# Substitutions in an antibody Fv designed against RidA

The target was the enamine deaminase RidA from Pseudomonadota. Its site combined helical faces with neighbouring loops and held many charged side chains.

Target sequence: MKHILPAGWARPKGYSNGIIAKGEVFFIAGVVGWNNDEVFESDNLVDQFRQALLNIRAILEAGNAGPEHITRMTWYVTEMDGYRTQLPEFGAIYKEIIGKNFPVMACVGVTALVERQAKIEIEVTAVL

Starting Fv: VH: QVQLQESGPGLVKPSQTLSLTCSFSGFSLTKSSIGIGWIRQPSGKGLEWLAYILADDDKYYNPSLKSRLTISKDTSKNQVSLKITSVTAADTAVYFCARIQNFSFSYWGQGTLVTVSS VL: DIQMTQSTSSLSASVGDRVTITCRASQRAYWVVAWYQQKPGKAVKLLIYYAKTLHSGVPSRFSGSGSGTDYTLTISSLQQEDFATYFCQQFSRGIYTFGQGTKLEIK

Folding the sequences together gives this model.
């Protein structure tokens, strides 16, 4: 895959502005922070983020892919101030689970998620 | 087939530096989620993780030992090295290297015994 | 730091028995739990990762389960070759932590 930065633009921190990729496209559904039995073990945003990323890693492996194949992530959060006030902790968890893989990203606040207990949902596209 | 093999000095004197090498084959350190870790086991005791290095050169150390540990890789030779400074008798153990995958140690070497003795 | 506790240090069972080995994490392990088999004179083998996913080549009599802080390894019908020491392991915040081990002895 090829990471795109327009000439003269500031280097993005922890994401890519654009990616060109060719190969087999792996679409992953929106993933919430519940365990393998679909039970939320925590109502805490950061705990759910950790679990959601681990669930994404498991899905990637099941498709014979890794975090290095991720091209796009979209994060849907119900409480944006919880994200904004904890950026270093989100960054540490991201590095721990996804590593130095910086896809194109969006993080947006939403009024609700379908799962009532969910604080975050993450949508991923990978290319192999 | 995935294989890992440890090599080390066998015997090291107290206060010296212990140097270990893991040579591996059947895979390469090209995927950022793949790595090599070091684990040790004193005689009759459990397993203790020491350090790991990922393909992107990220390095992680057991906090209780971090001041004494250095991990590095030589990708051209498919080797990972661990150094432990200022050894004591407490560092006597069998030392294993293992491939990291999916937050676990998917394949292990046979281990090499290192004895710290005067 | 998360600690992994295997409360049983040794366990005796007969061939054909169902055996369960337990492991407790001091904090939530997020299903990032692995199980290993160690036999004298042999390389350590990964059995299970992500709490219940069987590693390639591992016999189907081995299974894993658990959530939160409590995790188990089950051998559904014990075989002669299953005499070994079993370790659980978790990963959190860049740190790998092993349980103390459970030695399985065949009567």
């Amino acid at each position: 895959m090829k990471h795109i930065l327009p000439a003269g633009w500031a280097r993005p921190k922890g994401y890519s502005n654009g990616i060109i990729a060719k190969g087999e496209v792996f679409f992953i559904a929106g993933v919430v922070g519940w365990n393998n039995d679909e039970v939320f073990e925590s109502d805490n945003l950061v705990d759910q983020f950790r679990q959601a990323l681990l669930n994404i890693r498991a899905i990637l492996e099941a498709g014979n892919a890794g975090p290095e194949h991720i091209t796009r992530m979209t994060w849907y959060v119900t409480e944006m101030d919880g994200y904004r006030t904890q950026l270093p902790e989100f960054g540490a968890i991201y590095k721990e689970i996804i590593g130095k893989n910086f896809p194109v990203m969006a993080c947006v606040g939403v009024t609700a998620l379908v799962e009532r207990q969910a604080k975050i949902e993450i949508e991923v596209t990978a290319v192999l | 087939q995935v294989q890992l093999q440890e090599s080390g000095p066998g015997l090291v004197k107290p206060s010296q530096t212990l140097s270990l090498t893991c040579s591996f084959s059947g895979f390469s350190l090209t995927k950022s989620s793949i790595g090599i870790g070091w684990i040790r086991q004193p005689s009759g005791k459990g397993l203790e993780w020491l350090a790991y290095i990922l393909a992107d050169d990220d390095k992680y150390y057991n906090p209780s030992l971090k001041s004494r540990l250095t991990i590095s890789k030589d990708t051209s030779k498919n080797q990972v090295s661990l150094k432990i400074t200022s050894v004591t008798a407490a560092d006597t153990a069998v030392y294993f290297c293992a491939r990291i995958q999916n937050f676990s140690f998917s394949y292990w070497g046979q281990g090499t015994l290192v004895t710290v003795s005067s | 730091d998360i600690q992994m506790t295997q409360s049983t240090s040794s366990l005796s069972a007969s061939v054909g028995d169902r055996v369960t080995i337990t492991c407790r994490a001091s904090q939530r392990a997020y299903w990032v739990v692995a199980w290993y088999q160690q036999k004298p004179g042999k390389a350590v083998k990964l059995l299970i990762y992500y709490a219940k996913t069987l590693h390639s080549g591992v016999p189907s009599r081995f299974s894993g389960s658990g959530s939160g802080t409590d995790y188990t390894l089950t051998i559904s019908s014990l075989q002669q070759e299953d005499f070994a020491t079993y370790f659980c392991q978790q990963f959190s915040r860049g740190i790998y932590t092993f349980g103390q081990g459970t030695k399985l002895e065949i009567k």

All structures and binding outcomes described here were computed, not measured. Numbering is sequential along each chain. Antibody residues are marked VH or VL, and unmarked residues belong to RidA. Each trial modified the best design so far, called the template.

Trial 1. VH N102R + VL Y49H replaced a CDR-H3 asparagine that rested against E61 and a framework tyrosine with no consistent target contact. The variant ranked far lower and was dropped. It could not be placed reliably on RidA. The long arginine may have fitted poorly, but either substitution could have been responsible.

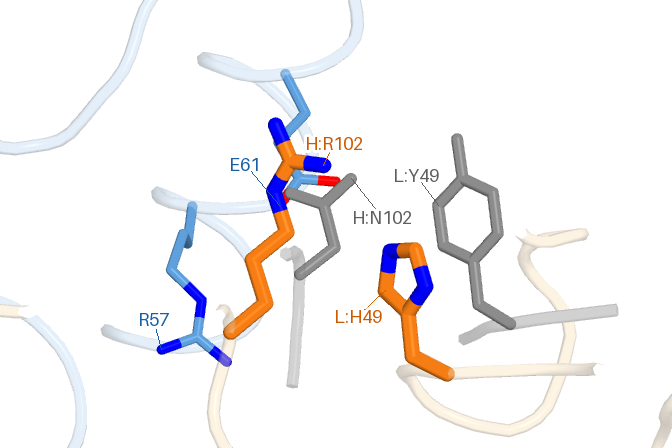
VH N102R + VL Y49H with R57 and E61, showing old side chains in gray, new ones in orange and target residues in blue. These views use one predicted model apiece and draw its polar contacts as dashes; the discussion ignores those that don't recur across predictions.

Trial 2. VL W31Q exchanged a CDR-L1 tryptophan lying against N35, N36 and D37. This design ranked higher and became the template. Glutamine still touched N35 and N36 and hydrogen-bonded to the side chain and backbone of N36, while VL R28 gained a salt bridge to E41. An amide probably suited this polar loop better than a bulky ring.

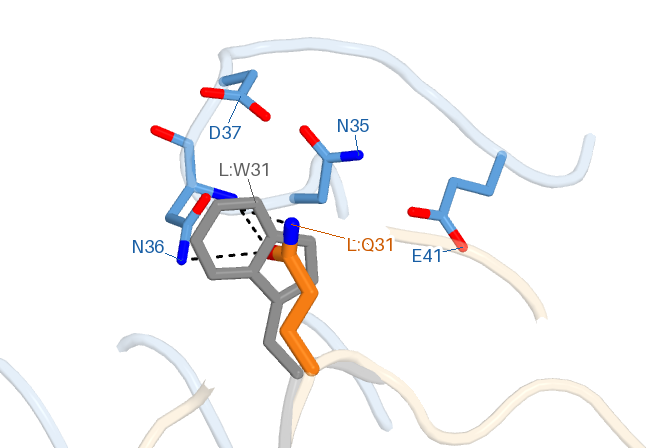
VL W31Q with N35, N36, D37 and E41.

Trial 3. VL F91P put proline in place of a CDR-L3 phenylalanine that pressed against E96. It ranked far below the template, which was retained. No dependable binding geometry emerged. Proline may have distorted the loop as well as removing the aromatic contact.

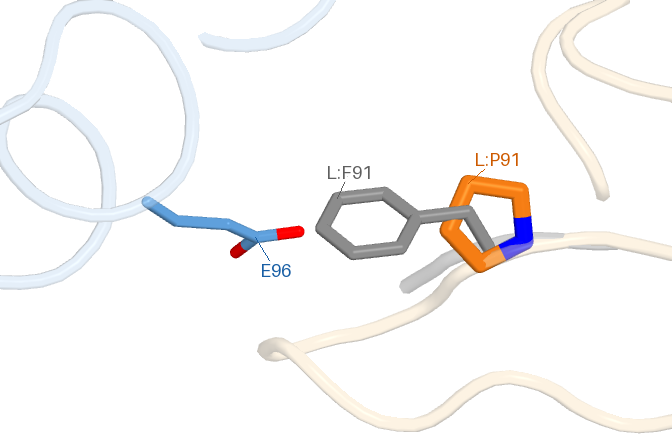
VL F91P overlaid on the template's pose, with E96.

Trial 4. VH S32D altered a CDR-H1 serine that hydrogen-bonded to E68 and N101. Expected to be a much weaker binder, the variant was set aside. Its position on RidA was uncertain, but repulsion between aspartate and E68 was a plausible cause.

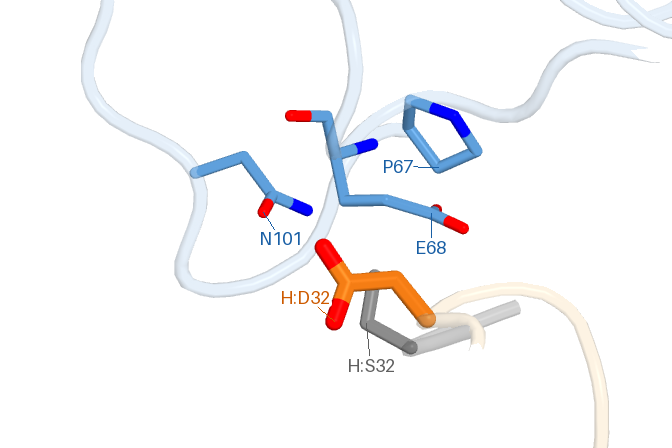
VH S32D overlaid on the template's pose, with P67, E68 and N101.

Trial 5. VL G94F added a side chain where a CDR-L3 glycine only grazed E96. The result ranked far higher and was carried forward. The ring lay against K95 and E96, probably covering the nonpolar stretches of their side chains, which glycine had left exposed.

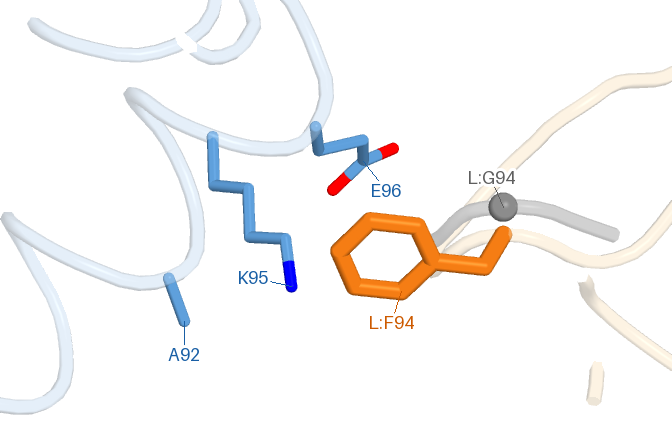
VL G94F with A92, K95 and E96.

Trial 6. VL K52R replaced a CDR-L2 lysine that touched N36 and formed a salt bridge with D37. It was expected to be a stronger binder and became the template. Arginine kept both interactions. Elsewhere, VH N102 gained a hydrogen bond to E61, and VL Q31 switched its hydrogen bonds from N36 to E41 and Q51. The benefit may have come from these adjustments or from arginine's broader charged group.

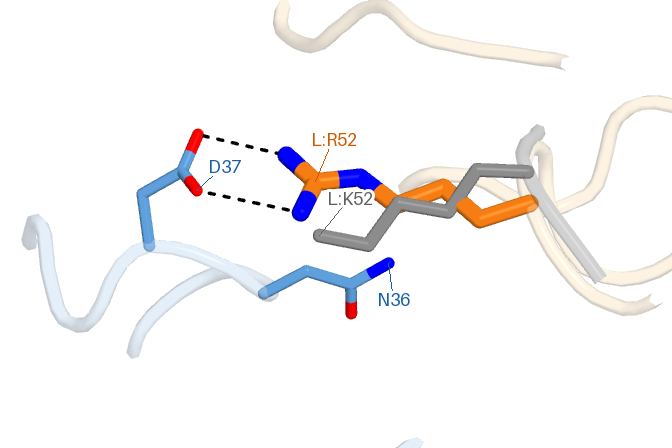
VL K52R with N36 and D37.

Trial 7. VH D56Y changed a CDR-H2 aspartate in marginal contact with K100. The design ranked lower and was not kept. Tyrosine found no lasting partner, so the substitution may have given up a loose attraction to the lysine for nothing in return.

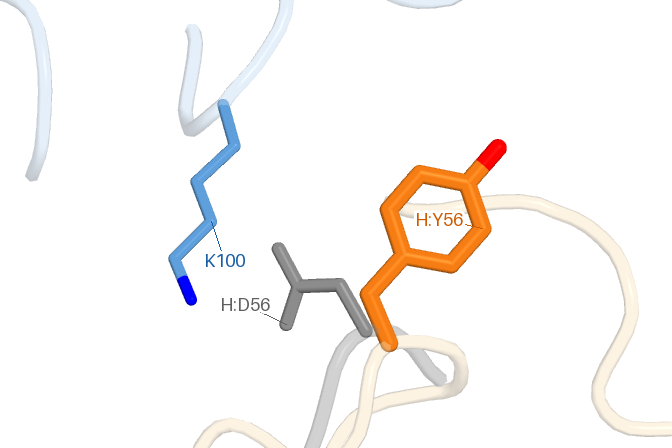
VH D56Y with K100.

Trial 8. VH S33D replaced a CDR-H1 serine that touched P67 and hydrogen-bonded to E68. The ranking was essentially unchanged, and the template stayed. Aspartate kept the P67 contact and formed a salt bridge with R57, but sat close to the negative E68. Attraction and repulsion probably offset each other.

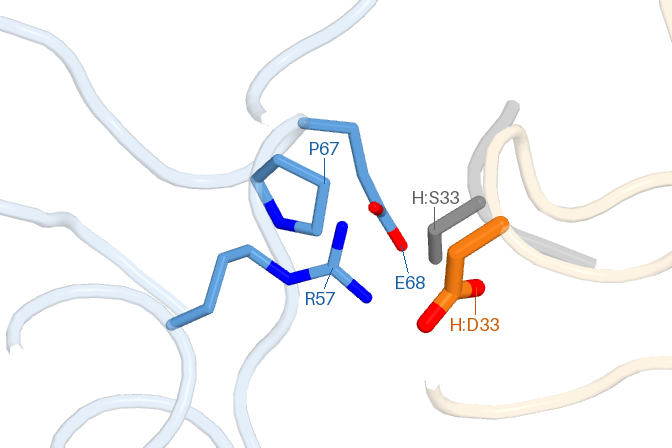
VH S33D with R57, P67 and E68.

Trial 9. VL Y50W enlarged a CDR-L2 aromatic residue resting on A58. It ranked about level with the template and was not adopted. Tryptophan reached R57 as well as A58, but the extra contact apparently added little.

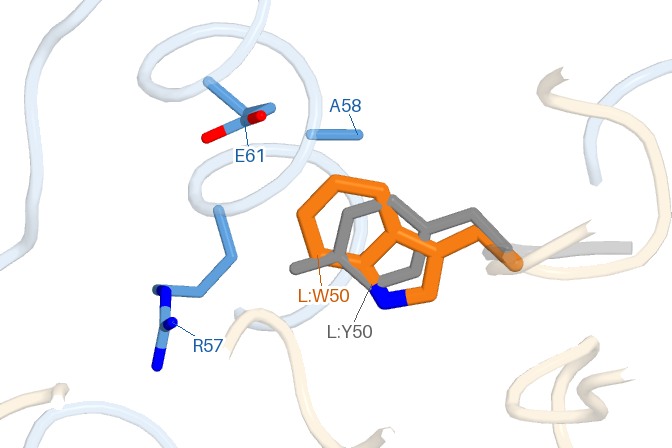
VL Y50W with R57, A58 and E61.

Trial 10. VH K31R + VH N102A replaced a CDR-H1 lysine lying against E68 and the CDR-H3 asparagine hydrogen-bonded to E61. The pair ranked higher, and both entered the template. Arginine formed a salt bridge with E68, touched H69 and hydrogen-bonded to the A65 backbone, while the VH S33 backbone also bonded to E68. Alanine touched E61 without a hydrogen bond, and VL Y50 took over contact and hydrogen bonding with E61 from VL Y49. Arginine's new interactions offered a plausible explanation, although neither substitution was tested alone.

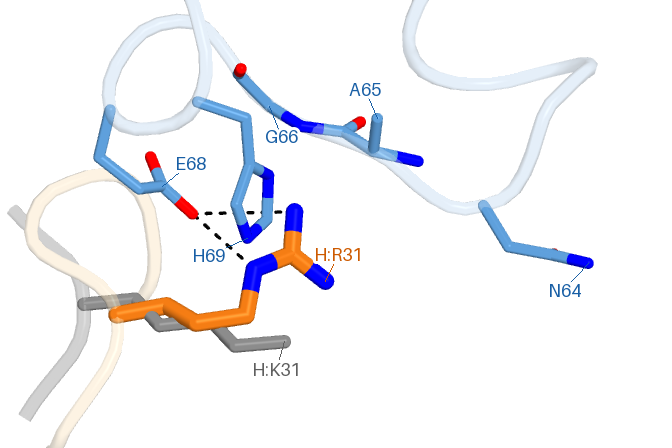
VH K31R with N64, A65, G66, E68 and H69.

Trial 11. VL R93N exchanged a CDR-L3 arginine that sat near the similarly charged R50 and bonded to E96 through its own backbone. Predicted binding was about the same, so the template was retained. The backbone bond survived, and VL Q31 returned its hydrogen bonds from E41 and Q51 to N36. Relieving the apparent repulsion seemed to matter little.

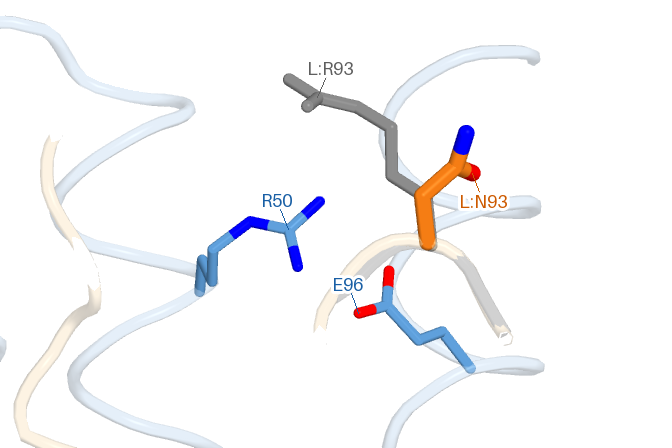
VL R93N with R50 and E96.

Trial 12. VH D56F + VH Y60D changed CDR-H2 residues that lightly brushed K100 and K95, respectively. This combination ranked far lower and was discarded. Neither new residue engaged RidA steadily. The VH S33 backbone bond to E68, the VL Y50 hydrogen bond to E61 and the packing of VL R28 against E41 all disappeared, suggesting a wider disturbance. Losing the aspartate may have contributed, as in trial 7, but its share could not be separated.

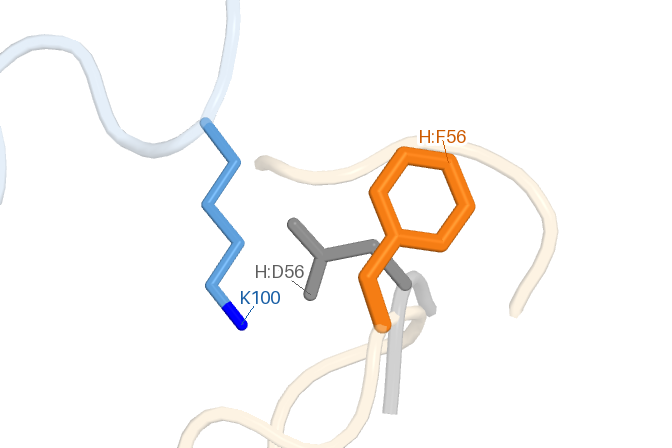
VH D56F with K100.

Trial 13. VL R93W + VL F94E replaced the arginine near R50 and the phenylalanine covering K95 and E96. A much weaker binder was predicted, and the template stood. Tryptophan preserved the backbone bond to E96, whereas glutamate scarcely reached that residue. VH S33, VH D58 and VL R28 also lost interactions. Given trial 5, trading the ring for a negative charge beside E96 was a likely cause, though tryptophan may have contributed.

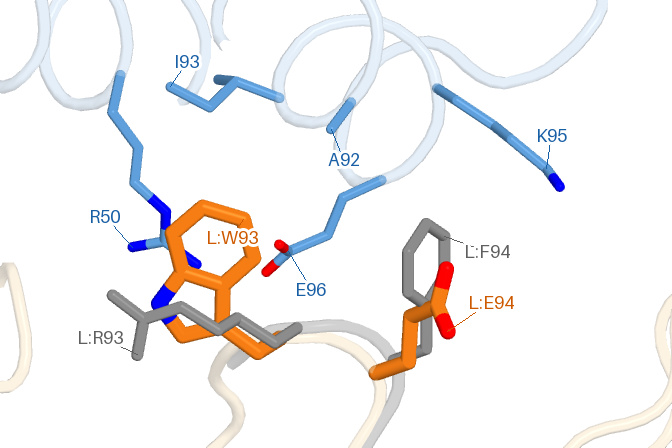
VL R93W + VL F94E with R50, A92, I93, K95 and E96.

Trial 14. VH L54E + VL S92Y changed a CDR-H2 leucine with no stable target contact and a CDR-L3 serine at the fringe of R50 and E96. The variant ranked roughly equal to the template and was not carried forward. Tyrosine settled against R50, glutamate found no regular partner, and VH D58 stopped packing against K100. The effects may have been small or may have cancelled.

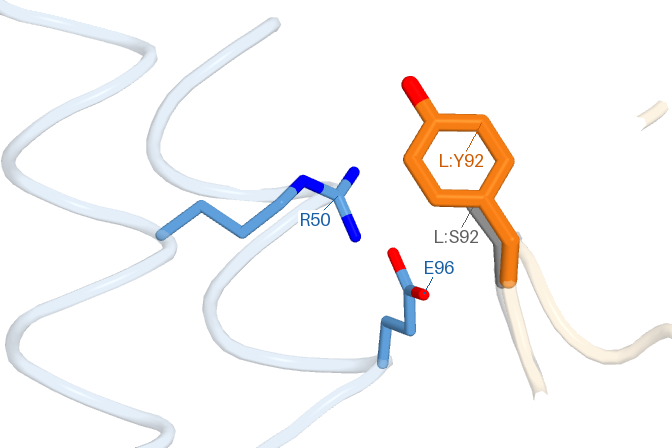
VL S92Y with R50 and E96.

The best design was the template from trial 10, which ranked far higher than the start. It carried VH K31R + VH N102A + VL W31Q + VL K52R + VL G94F.

Final Fv: VH: QVQLQESGPGLVKPSQTLSLTCSFSGFSLTRSSIGIGWIRQPSGKGLEWLAYILADDDKYYNPSLKSRLTISKDTSKNQVSLKITSVTAADTAVYFCARIQAFSFSYWGQGTLVTVSS VL: DIQMTQSTSSLSASVGDRVTITCRASQRAYQVVAWYQQKPGKAVKLLIYYARTLHSGVPSRFSGSGSGTDYTLTISSLQQEDFATYFCQQFSRFIYTFGQGTKLEIK

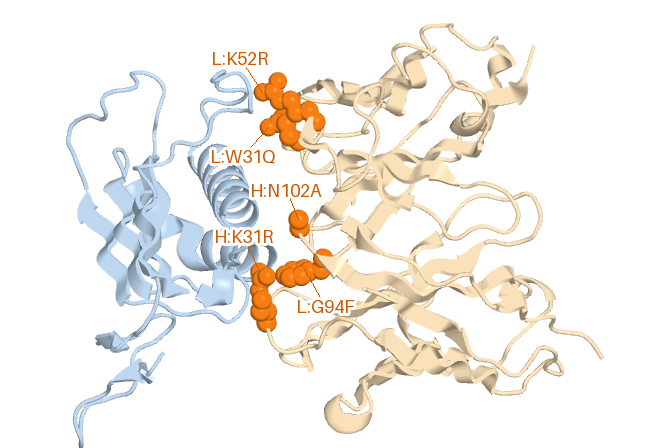
The final complex, with RidA in pale blue, the Fv in pale orange and side chains differing from the start as orange spheres.

Against RidA's acidic and polar patches, the predictions favored arginines and hydrogen-bonding side chains. VL R52 paired with D37, VL R28 with E41 and D47, and VH R31 with E68, although VH R31 was assessed only together with the small VH A102. Glutamine was preferred to tryptophan at VL 31, and the serines at VH 32 and VH 33 supplied hydrogen bonds to N101 and E68, respectively. The basic K100 was met by VH D58.

Along the helices, the favored design relied on aromatic and nonpolar side chains. VL F94 and VL F91 covered the surface around K95 and E96, and VH F103 lay against L54, R57 and I97. VL Y30 and VL V32 also touched L54, though like VH F103 they were never varied. Either tyrosine or tryptophan served at VL 50.

The predictions argued against proline at VL 91, aspartate at VH 32 and an aromatic replacement for VH D56. Glutamate at VL 94 and arginine at VH 102 were also suspect, but appeared only in paired substitutions. Extra contacts alone did not guarantee a higher rank.